Scientist: The nanobody covers a short helix, a set of strands and a nearby loop on a PKD domain-containing protein from unclassified Bacteroidota. Both chains are numbered sequentially, without an antibody scheme.

Target: MHVTLNSLKMKKFIPVILIVSFLFVESGCKKAIDDALDCSLESILLSVDAQIDSTNQKLVHFEFINNDTEGKFTLDSEIKWDFGDGKTETSTNHKIDHTYAGPGDYDVKATYTLRKGKDSCTGPKEIPVSIH

Starting nanobody: QVQLVESGGGLVQAGGSLRLSCAASESFSRIEAVGWFRQAPGPEREFVATISLISGSTYYRNSVKGRFTISRDNAKNTVYLQMNNMKPEDTAVYYCAAQRRPTRESPSNRIYWGQGTQVTVSS

Structure prediction before any mutation:
Amino acid sequence: MHVTLNSLKMKKFIPVILIVSFLFVESGCKKAIDDALDCSLESILLSVDAQIDSTNQKLVHFEFINNDTEGKFTLDSEIKWDFGDGKTETSTNHKIDHTYAGPGDYDVKATYTLRKGKDSCTGPKEIPVSIH
Amino acid sequence: QVQLVESGGGLVQAGGSLRLSCAASESFSRIEAVGWFRQAPGPEREFVATISLISGSTYYRNSVKGRFTISRDNAKNTVYLQMNNMKPEDTAVYYCAAQRRPTRESPSNRIYWGQGTQVTVSS
């Protein structure tokens, strides 16, 4: 019977993404495994841009960019930024400005969350920044 | 700016093989990862395969595992997608995408897209 294809069309290219269907996943959980969110597969669709301000060379404009054209997952509006200088801040629209106190090499980490239904995953994107 | 040029698309019969190439304008030492995506008429663009140019790890959409292989040639700055045992549902425009490595001088890991190459699998 081909009727089951309608519910699988939203997953469209993955009849069983999952290879790891375990017994402790009850038989009623097969659908959740098919919809599983995998940050390791989706991370190439996520990027960070860091642009040093043209007039204030200690000011950096950060943007977290979601290039997911399928719209299968949502990127949380909050991104947790660790600027590598001991300061952290959470953005609410994927953009944030940070002014460093002085010259140095800083390792910036942006922690993102992707969601699909009840599933979520988090991961970092790391960007090195040099302030002169 | 990373510029990407896909080639190797075309018409193939079901069960046949095709090899796509994605040539990058920058050395792979400046690229973090390359992926192949495809877009069939109607549906959105979907993930096919990815290779990390840092670790060499590969990742595949389940429906292509065992049939498709992603690989690289660093000397030619080119990533390949070998597509074997092709099926009509593999018909799509195939795009490569590259994520540039961020450096302290250029702190962006933006993704860049090629223009796409058509692959058609006839019954």

Colleague: Every structure and every effect on binding discussed here is computed, not measured. Substitutions are always in the nanobody, and the residues they touch are the target's.

Scientist: Take Arg104Lys, in CDR3. The arginine forms a salt bridge with target Asp107, hydrogen-bonds to the Tyr106 and Val129 backbones, and rests against Asp105, Pro128 and Ser130.

Colleague: Predicted binding is reduced, and no reliable complex emerges. Lysine keeps the charge but probably cannot replace arginine's fan of hydrogen-bond donors.

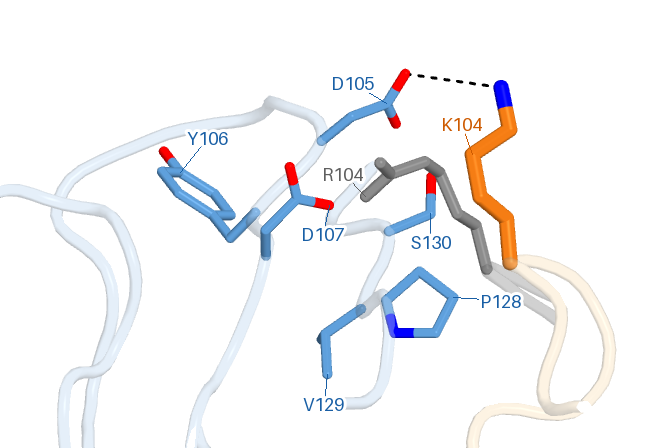
Arg104Lys near target Asp107, Tyr106 and Val129, with the old side chain gray, the new one orange and target residues blue. Dashes in these pictures mark polar contacts in a single prediction; a bond that most other predictions lack is treated as absent in the text.

Scientist: What about Pro102Met, where the CDR3 proline lies against Ile127 and Pro128?

Colleague: Predicted binding is essentially unchanged, so the starting design remains the running best. Methionine also reaches Val48, but binder Gln99 loses its hydrogen bond to target Lys125, perhaps offsetting the gain.

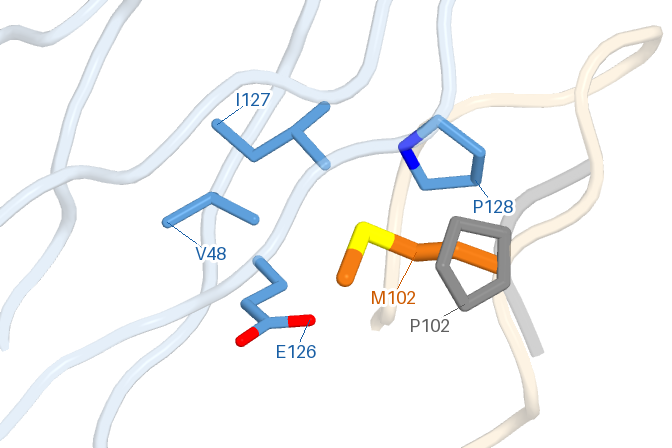
Pro102Met with target Val48, Ile127 and Pro128.

Scientist: Consider Tyr59Gln + Pro102Tyr + Arg104Ala + Arg110Lys. Tyr59, in CDR2, touches Ser40 and Leu41, and Arg110, in CDR3, grazes Ser47.

Colleague: This candidate reduces predicted binding. The nanobody shifts, Gln59 keeps only Leu41, Tyr102 keeps proline's partners, and neither Ala104 nor Lys110 holds a steady contact. Losing Arg104's network is a plausible cause, though not isolated.

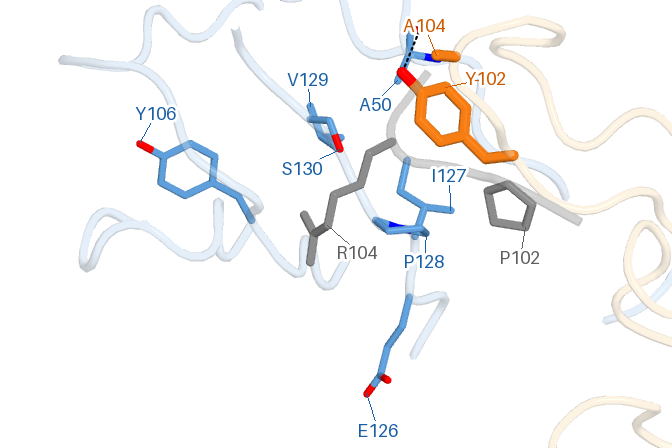
Pro102Tyr and Arg104Ala near target Tyr106, Ile127 and Pro128.

Scientist: And Pro102Met + Thr103Ser + Arg104Ala + Pro107Ser, all in CDR3? Thr103 brushes Pro128, while Pro107 rests on Ala50 and pairs with its backbone.

Colleague: Predicted binding is greatly reduced, with no dependable placement. Arg104 is again missing, but replacing two prolines might also loosen the loop.

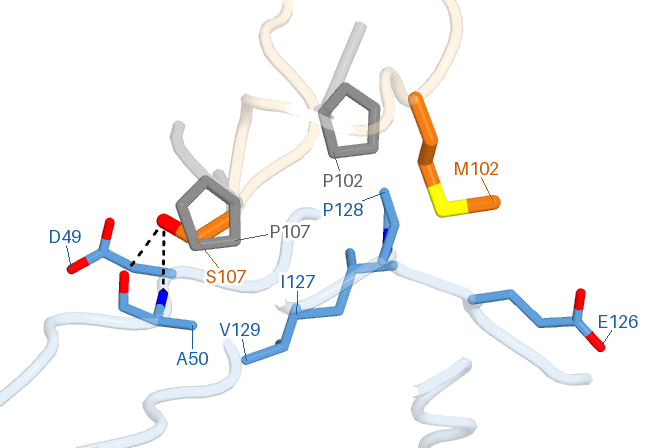
Pro102Met and Pro107Ser near target Ala50, Ile127 and Pro128.

Scientist: What does Tyr59Val + Arg104Met do to the contacts at Leu41 and Asp107?

Colleague: It sharply reduces predicted binding and leaves the arrangement uncertain. Methionine has neither arginine's charge nor its donors, a likely problem here, although valine's share is unknown.

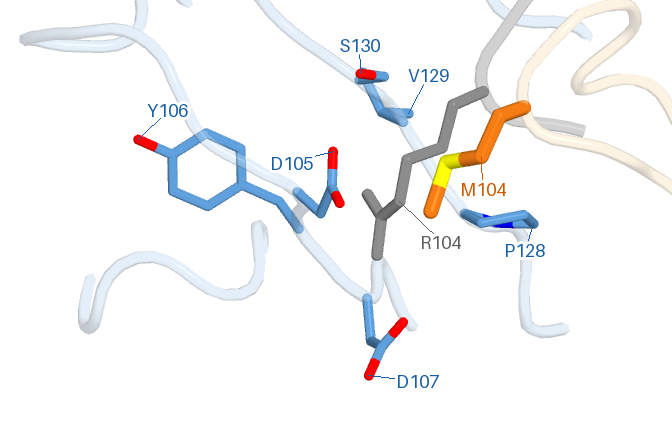
Arg104Met near target Asp105, Tyr106, Asp107 and Val129.

Scientist: Next is Ala97Ser + Asn109Arg, in CDR3. Ala97 just reaches Ile44, while Asn109 touches Ser47 and hydrogen-bonds to the Val48 backbone.

Colleague: Predicted binding stays about level. Ser97 remains peripheral. Arg109 keeps the backbone pairing with Val48 and bonds to the Glu126 backbone, but sits near the similarly charged Lys125. Gains and costs may cancel.

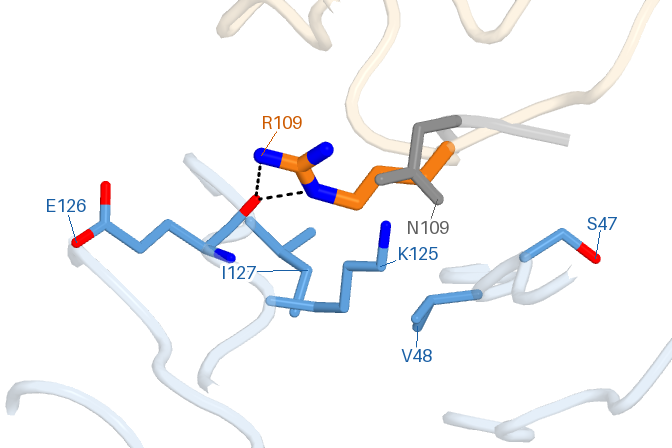
Asn109Arg with target Val48, Lys125 and Glu126.

Scientist: And Asn109Arg alone, at that Ser47 and Val48 site?

Colleague: Predicted binding is improved, making this the running best. Arginine lies along Ser47, Val48 and Lys125 and bonds to the Glu126 backbone. That reach apparently outweighs the nearby positive charge. Ser97 seems to have masked the benefit, though its contacts do not show how.

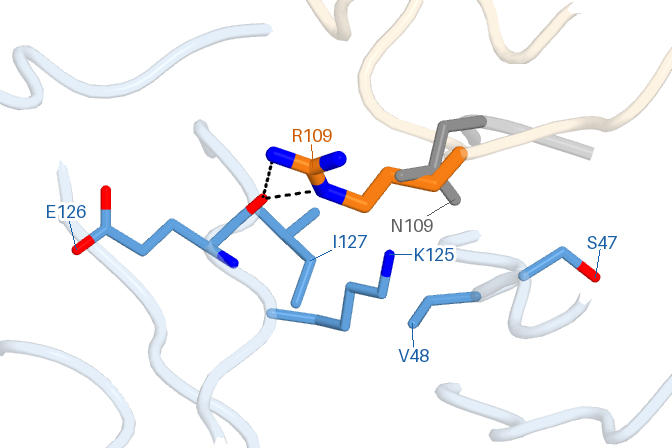
Asn109Arg with target Ser47, Val48, Lys125 and Glu126.

Scientist: From there, try Ser108Pro + Arg110Tyr. In this design, CDR3's Ser108 bonds to the Ala50 backbone and Arg110 forms a salt bridge with Asp49.

Colleague: The reduction in predicted binding is large. Proline merely rests on Asp49, and tyrosine hardly reaches Asn67. Both polar links vanish, and either loss could matter.

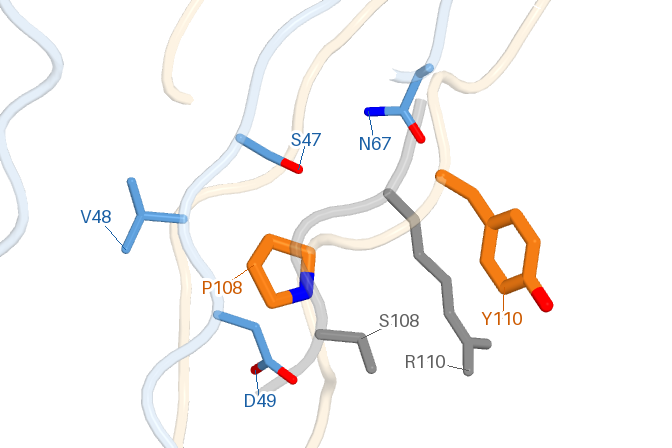
Ser108Pro and Arg110Tyr near target Asp49 and Asn67, with the old binder laid onto the new pose.

Scientist: What about Arg104Gly + Ile111Tyr? Arg104 now pairs with Asp105, and Ile111, late in CDR3, contacts Leu45, Ser47 and Asn67.

Colleague: Predicted binding is heavily reduced, without a trustworthy complex. Glycine removes the salt bridge and tyrosine adds bulk, so either could be responsible.

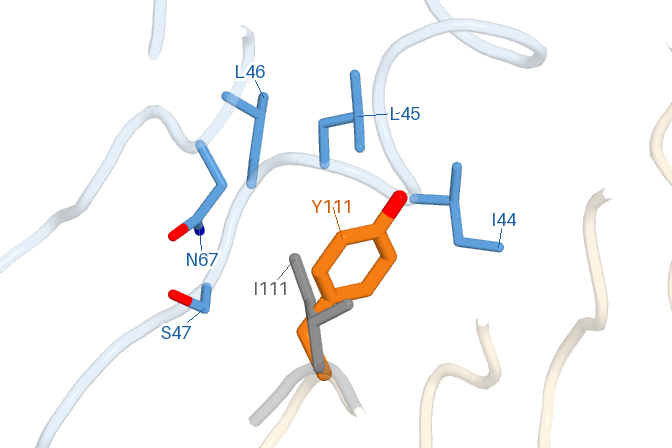
Ile111Tyr near target Leu45, Ser47 and Asn67, with the variant laid onto the earlier pose.

Scientist: Then Ile111Tyr by itself, against those three neighbors?

Colleague: That also greatly reduces predicted binding. Tyrosine bonds to the Ile44 backbone and touches Asn67, but the nanobody moves, and framework residues Phe37 and Glu44 leave target Leu45 and Glu70. In this design, the ring seems to force a costly repositioning.

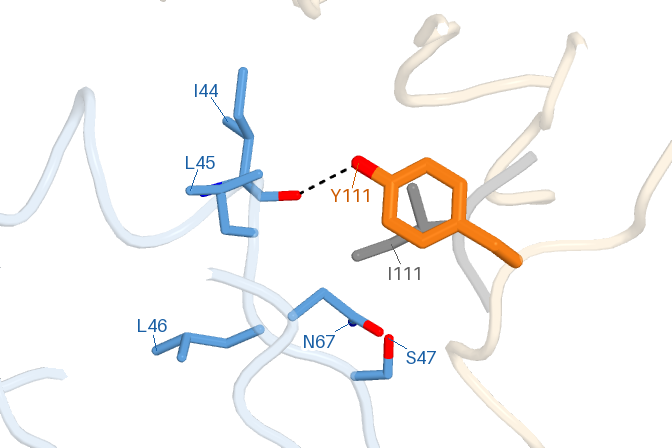
Ile111Tyr with target Ile44, Leu45 and Asn67.

Scientist: Consider Thr58Phe + Pro107Met + Arg109Asn + Ile111Tyr. Thr58, in CDR2, has no steady partner, Pro107 rests on Ala50, and the other two sit as described.

Colleague: Here predicted binding is improved, and all four substitutions enter the running best. The nanobody shifts. Met107 pairs with the Ala50 backbone and reaches Ile52 and Val129, Asn109 bonds to Ser47 and Val48, Tyr111 bonds to the Ile44 backbone, and Phe58 skims Leu41. Tyrosine's effect apparently depends on its companions, but no single substitution can take the credit.

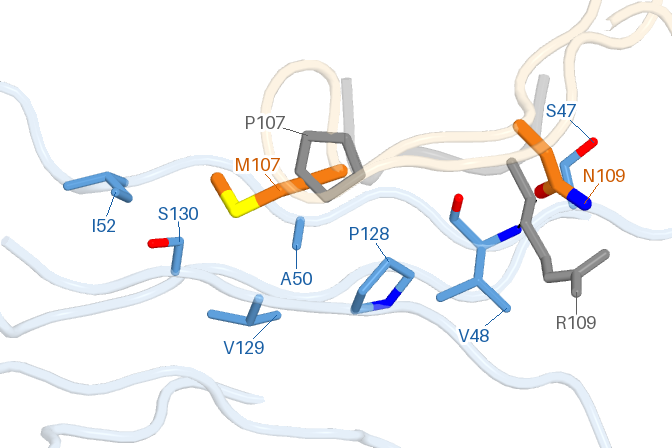
Arg109Asn and Pro107Met with target Val48, Ala50, Ile52 and Val129.

Scientist: Now Tyr59Phe + Pro102Leu + Met107Ile + Ser108Pro. Tyr59 currently covers Leu41, Ile44 and Leu45 and hydrogen-bonds to Glu42 and Lys72. Pro102 touches Ile127 and Pro128, Met107 touches Ile52 and Val129, and Ser108 bonds to Asp49.

Colleague: Predicted binding is steeply reduced, and no convincing pose remains. Two hydroxyls disappear, and proline might distort the segment that pairs with the target strand. The causes cannot be separated.

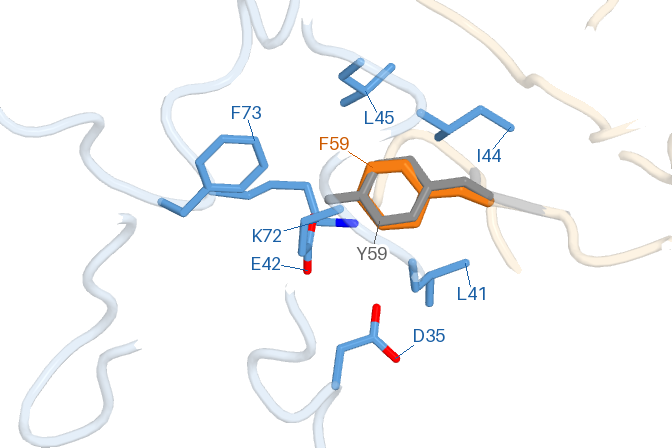
Tyr59Phe near target Leu41, Glu42 and Lys72, with the variant laid onto the earlier pose.

Scientist: What of Ser55Thr, at a CDR2 position with no lasting target contact?

Colleague: It leaves predicted binding effectively unchanged and is not kept. Threonine finds no partner either, presumably lying outside the interface.

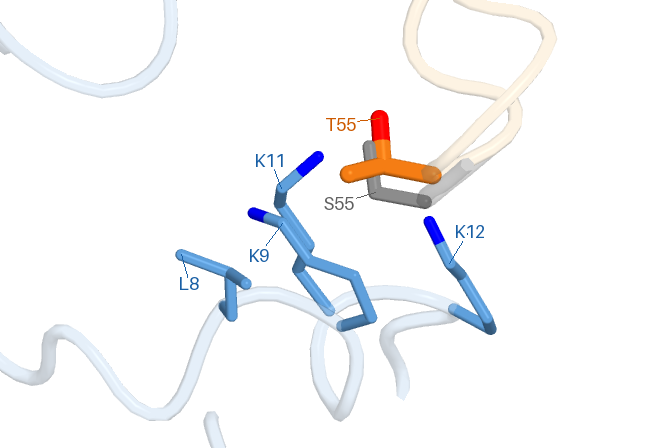
Ser55Thr with target Leu8, Lys9, Lys11 and Lys12.

Scientist: And Met107Pro, where methionine meets Ala50, Ile52 and Val129?

Colleague: Predicted binding is reduced. Proline touches only Ala50, without the backbone bond. This suggests that methionine's hydrophobic reach and backbone pairing contribute in this design.

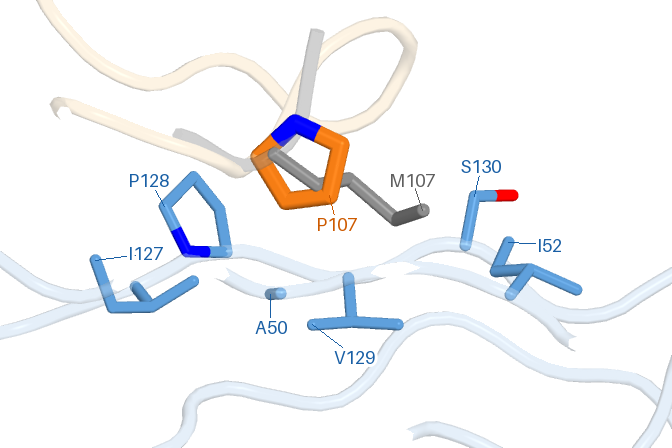
Met107Pro with target Ala50, Ile52 and Val129.

Scientist: Take Tyr59Val + Pro102Met. Tyrosine spans the helix and Lys72, while proline lies on Ile127 and Pro128.

Colleague: The pair improves predicted binding and joins the running best. Val59 keeps Leu41, Ile44 and Leu45 without tyrosine's hydrogen bonds, and Met102 adds Val48. Better hydrophobic fit may explain it. Pro102Met was neutral earlier, but in a different design, so the credit stays with the pair.

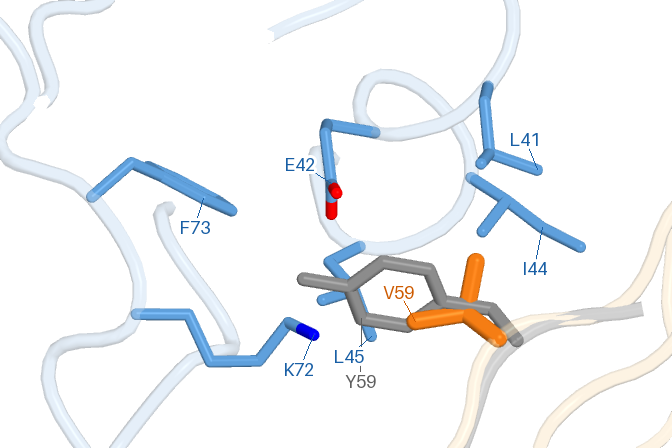
Tyr59Val with target Leu41, Ile44, Leu45 and Lys72.

Scientist: What about Arg110Asn? The arginine now lies on Ile65 and forms salt bridges with Asp49 and Glu63.

Colleague: Predicted binding is drastically reduced, and the complex becomes uncertain. Short, neutral asparagine probably cannot bridge the two acids.

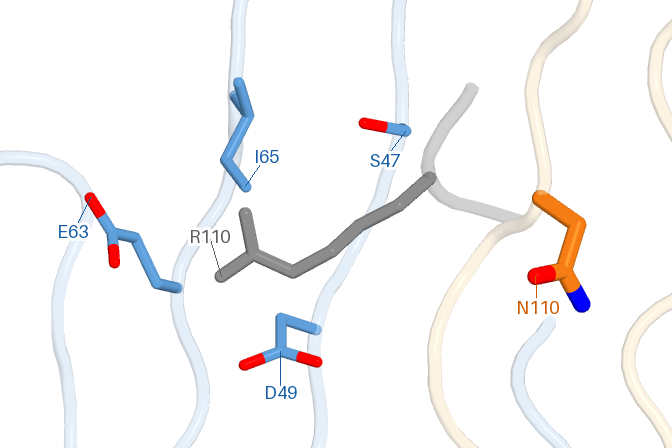
Arg110Asn near target Asp49, Glu63 and Ile65.

Scientist: And Val59Leu + Thr103Arg + Ser108His + Arg110Asn? Val59 sits on the helix, Thr103 brushes Pro128, Ser108 bonds to Asp49, and Arg110 holds both acids.

Colleague: A large reduction in predicted binding follows. The nanobody shifts, Leu59 touches Leu41 and Lys72, Arg103 and Asn110 only graze Glu126, and His108 skims Pro128. Given its effect alone, Arg110Asn could be enough to explain this.

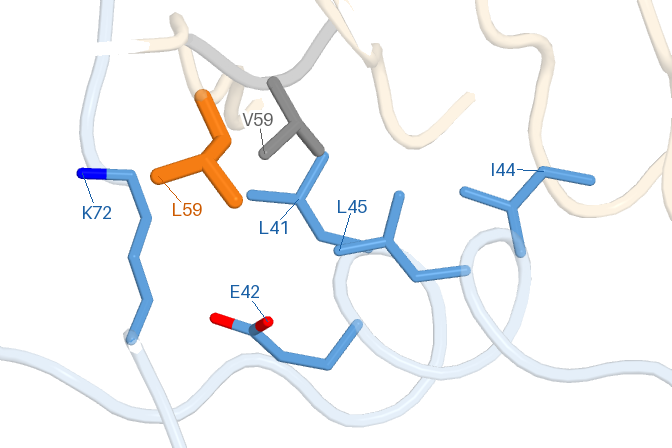
Val59Leu with target Leu41, Ile44, Leu45 and Lys72.

Scientist: What does Tyr111Leu do, where tyrosine bonds to the Ile44 backbone and touches Asn67?

Colleague: It reduces predicted binding. Leucine keeps Asn67 but loses the hydrogen bond, while binder Ala33, Phe37 and Val59 each lose a contact. Tyrosine, costly earlier, seems to support this arrangement.

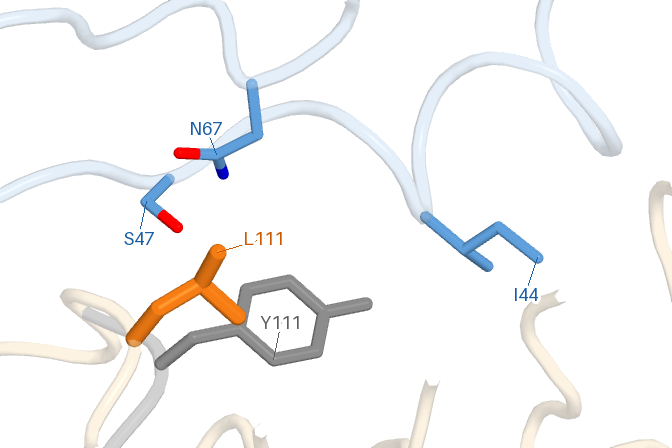
Tyr111Leu with target Ile44, Ser47 and Asn67.

Scientist: Which design comes out best overall?

Colleague: The one carrying Thr58Phe + Tyr59Val + Pro102Met + Pro107Met + Ile111Tyr. Its predicted binding is greatly improved over the start, and its interface is modelled with confidence.

Final nanobody: QVQLVESGGGLVQAGGSLRLSCAASESFSRIEAVGWFRQAPGPEREFVATISLISGSFVYRNSVKGRFTISRDNAKNTVYLQMNNMKPEDTAVYYCAAQRRMTRESMSNRYYWGQGTQVTVSS

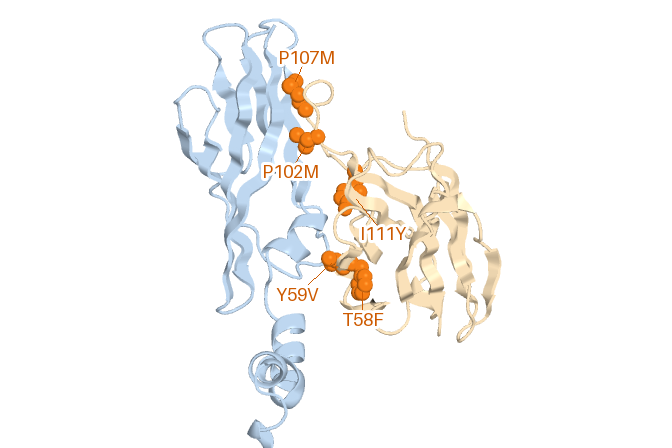
The whole final complex, with the target pale blue, the binder pale orange and side chains that differ from the start as orange spheres.

Scientist: So what does this target want from a binder?

Colleague: The predictions favor two CDR3 arginines: Arg104 for target Asp105, Asp107 and the neighboring backbone, and Arg110 for target Asp49 and Glu63. Between them, binder positions 107 and 109 pair with the target backbone at Ala50 and Val48, and Ser108 bonds to Asp49. Position 109 accepts asparagine or arginine.

They also favor hydrophobic side chains on the nonpolar patches: Met107 against target Ile52 and Val129 and, as a pair, Val59 on the helix and Met102 against Val48, Ile127 and Pro128. Tyrosine at binder position 111 suits the final design, but is not a gain on its own.

The main thing to avoid is replacing either anchoring arginine, even with lysine at 104. Proline or histidine at 108 is also suspect, though each appears only alongside other substitutions.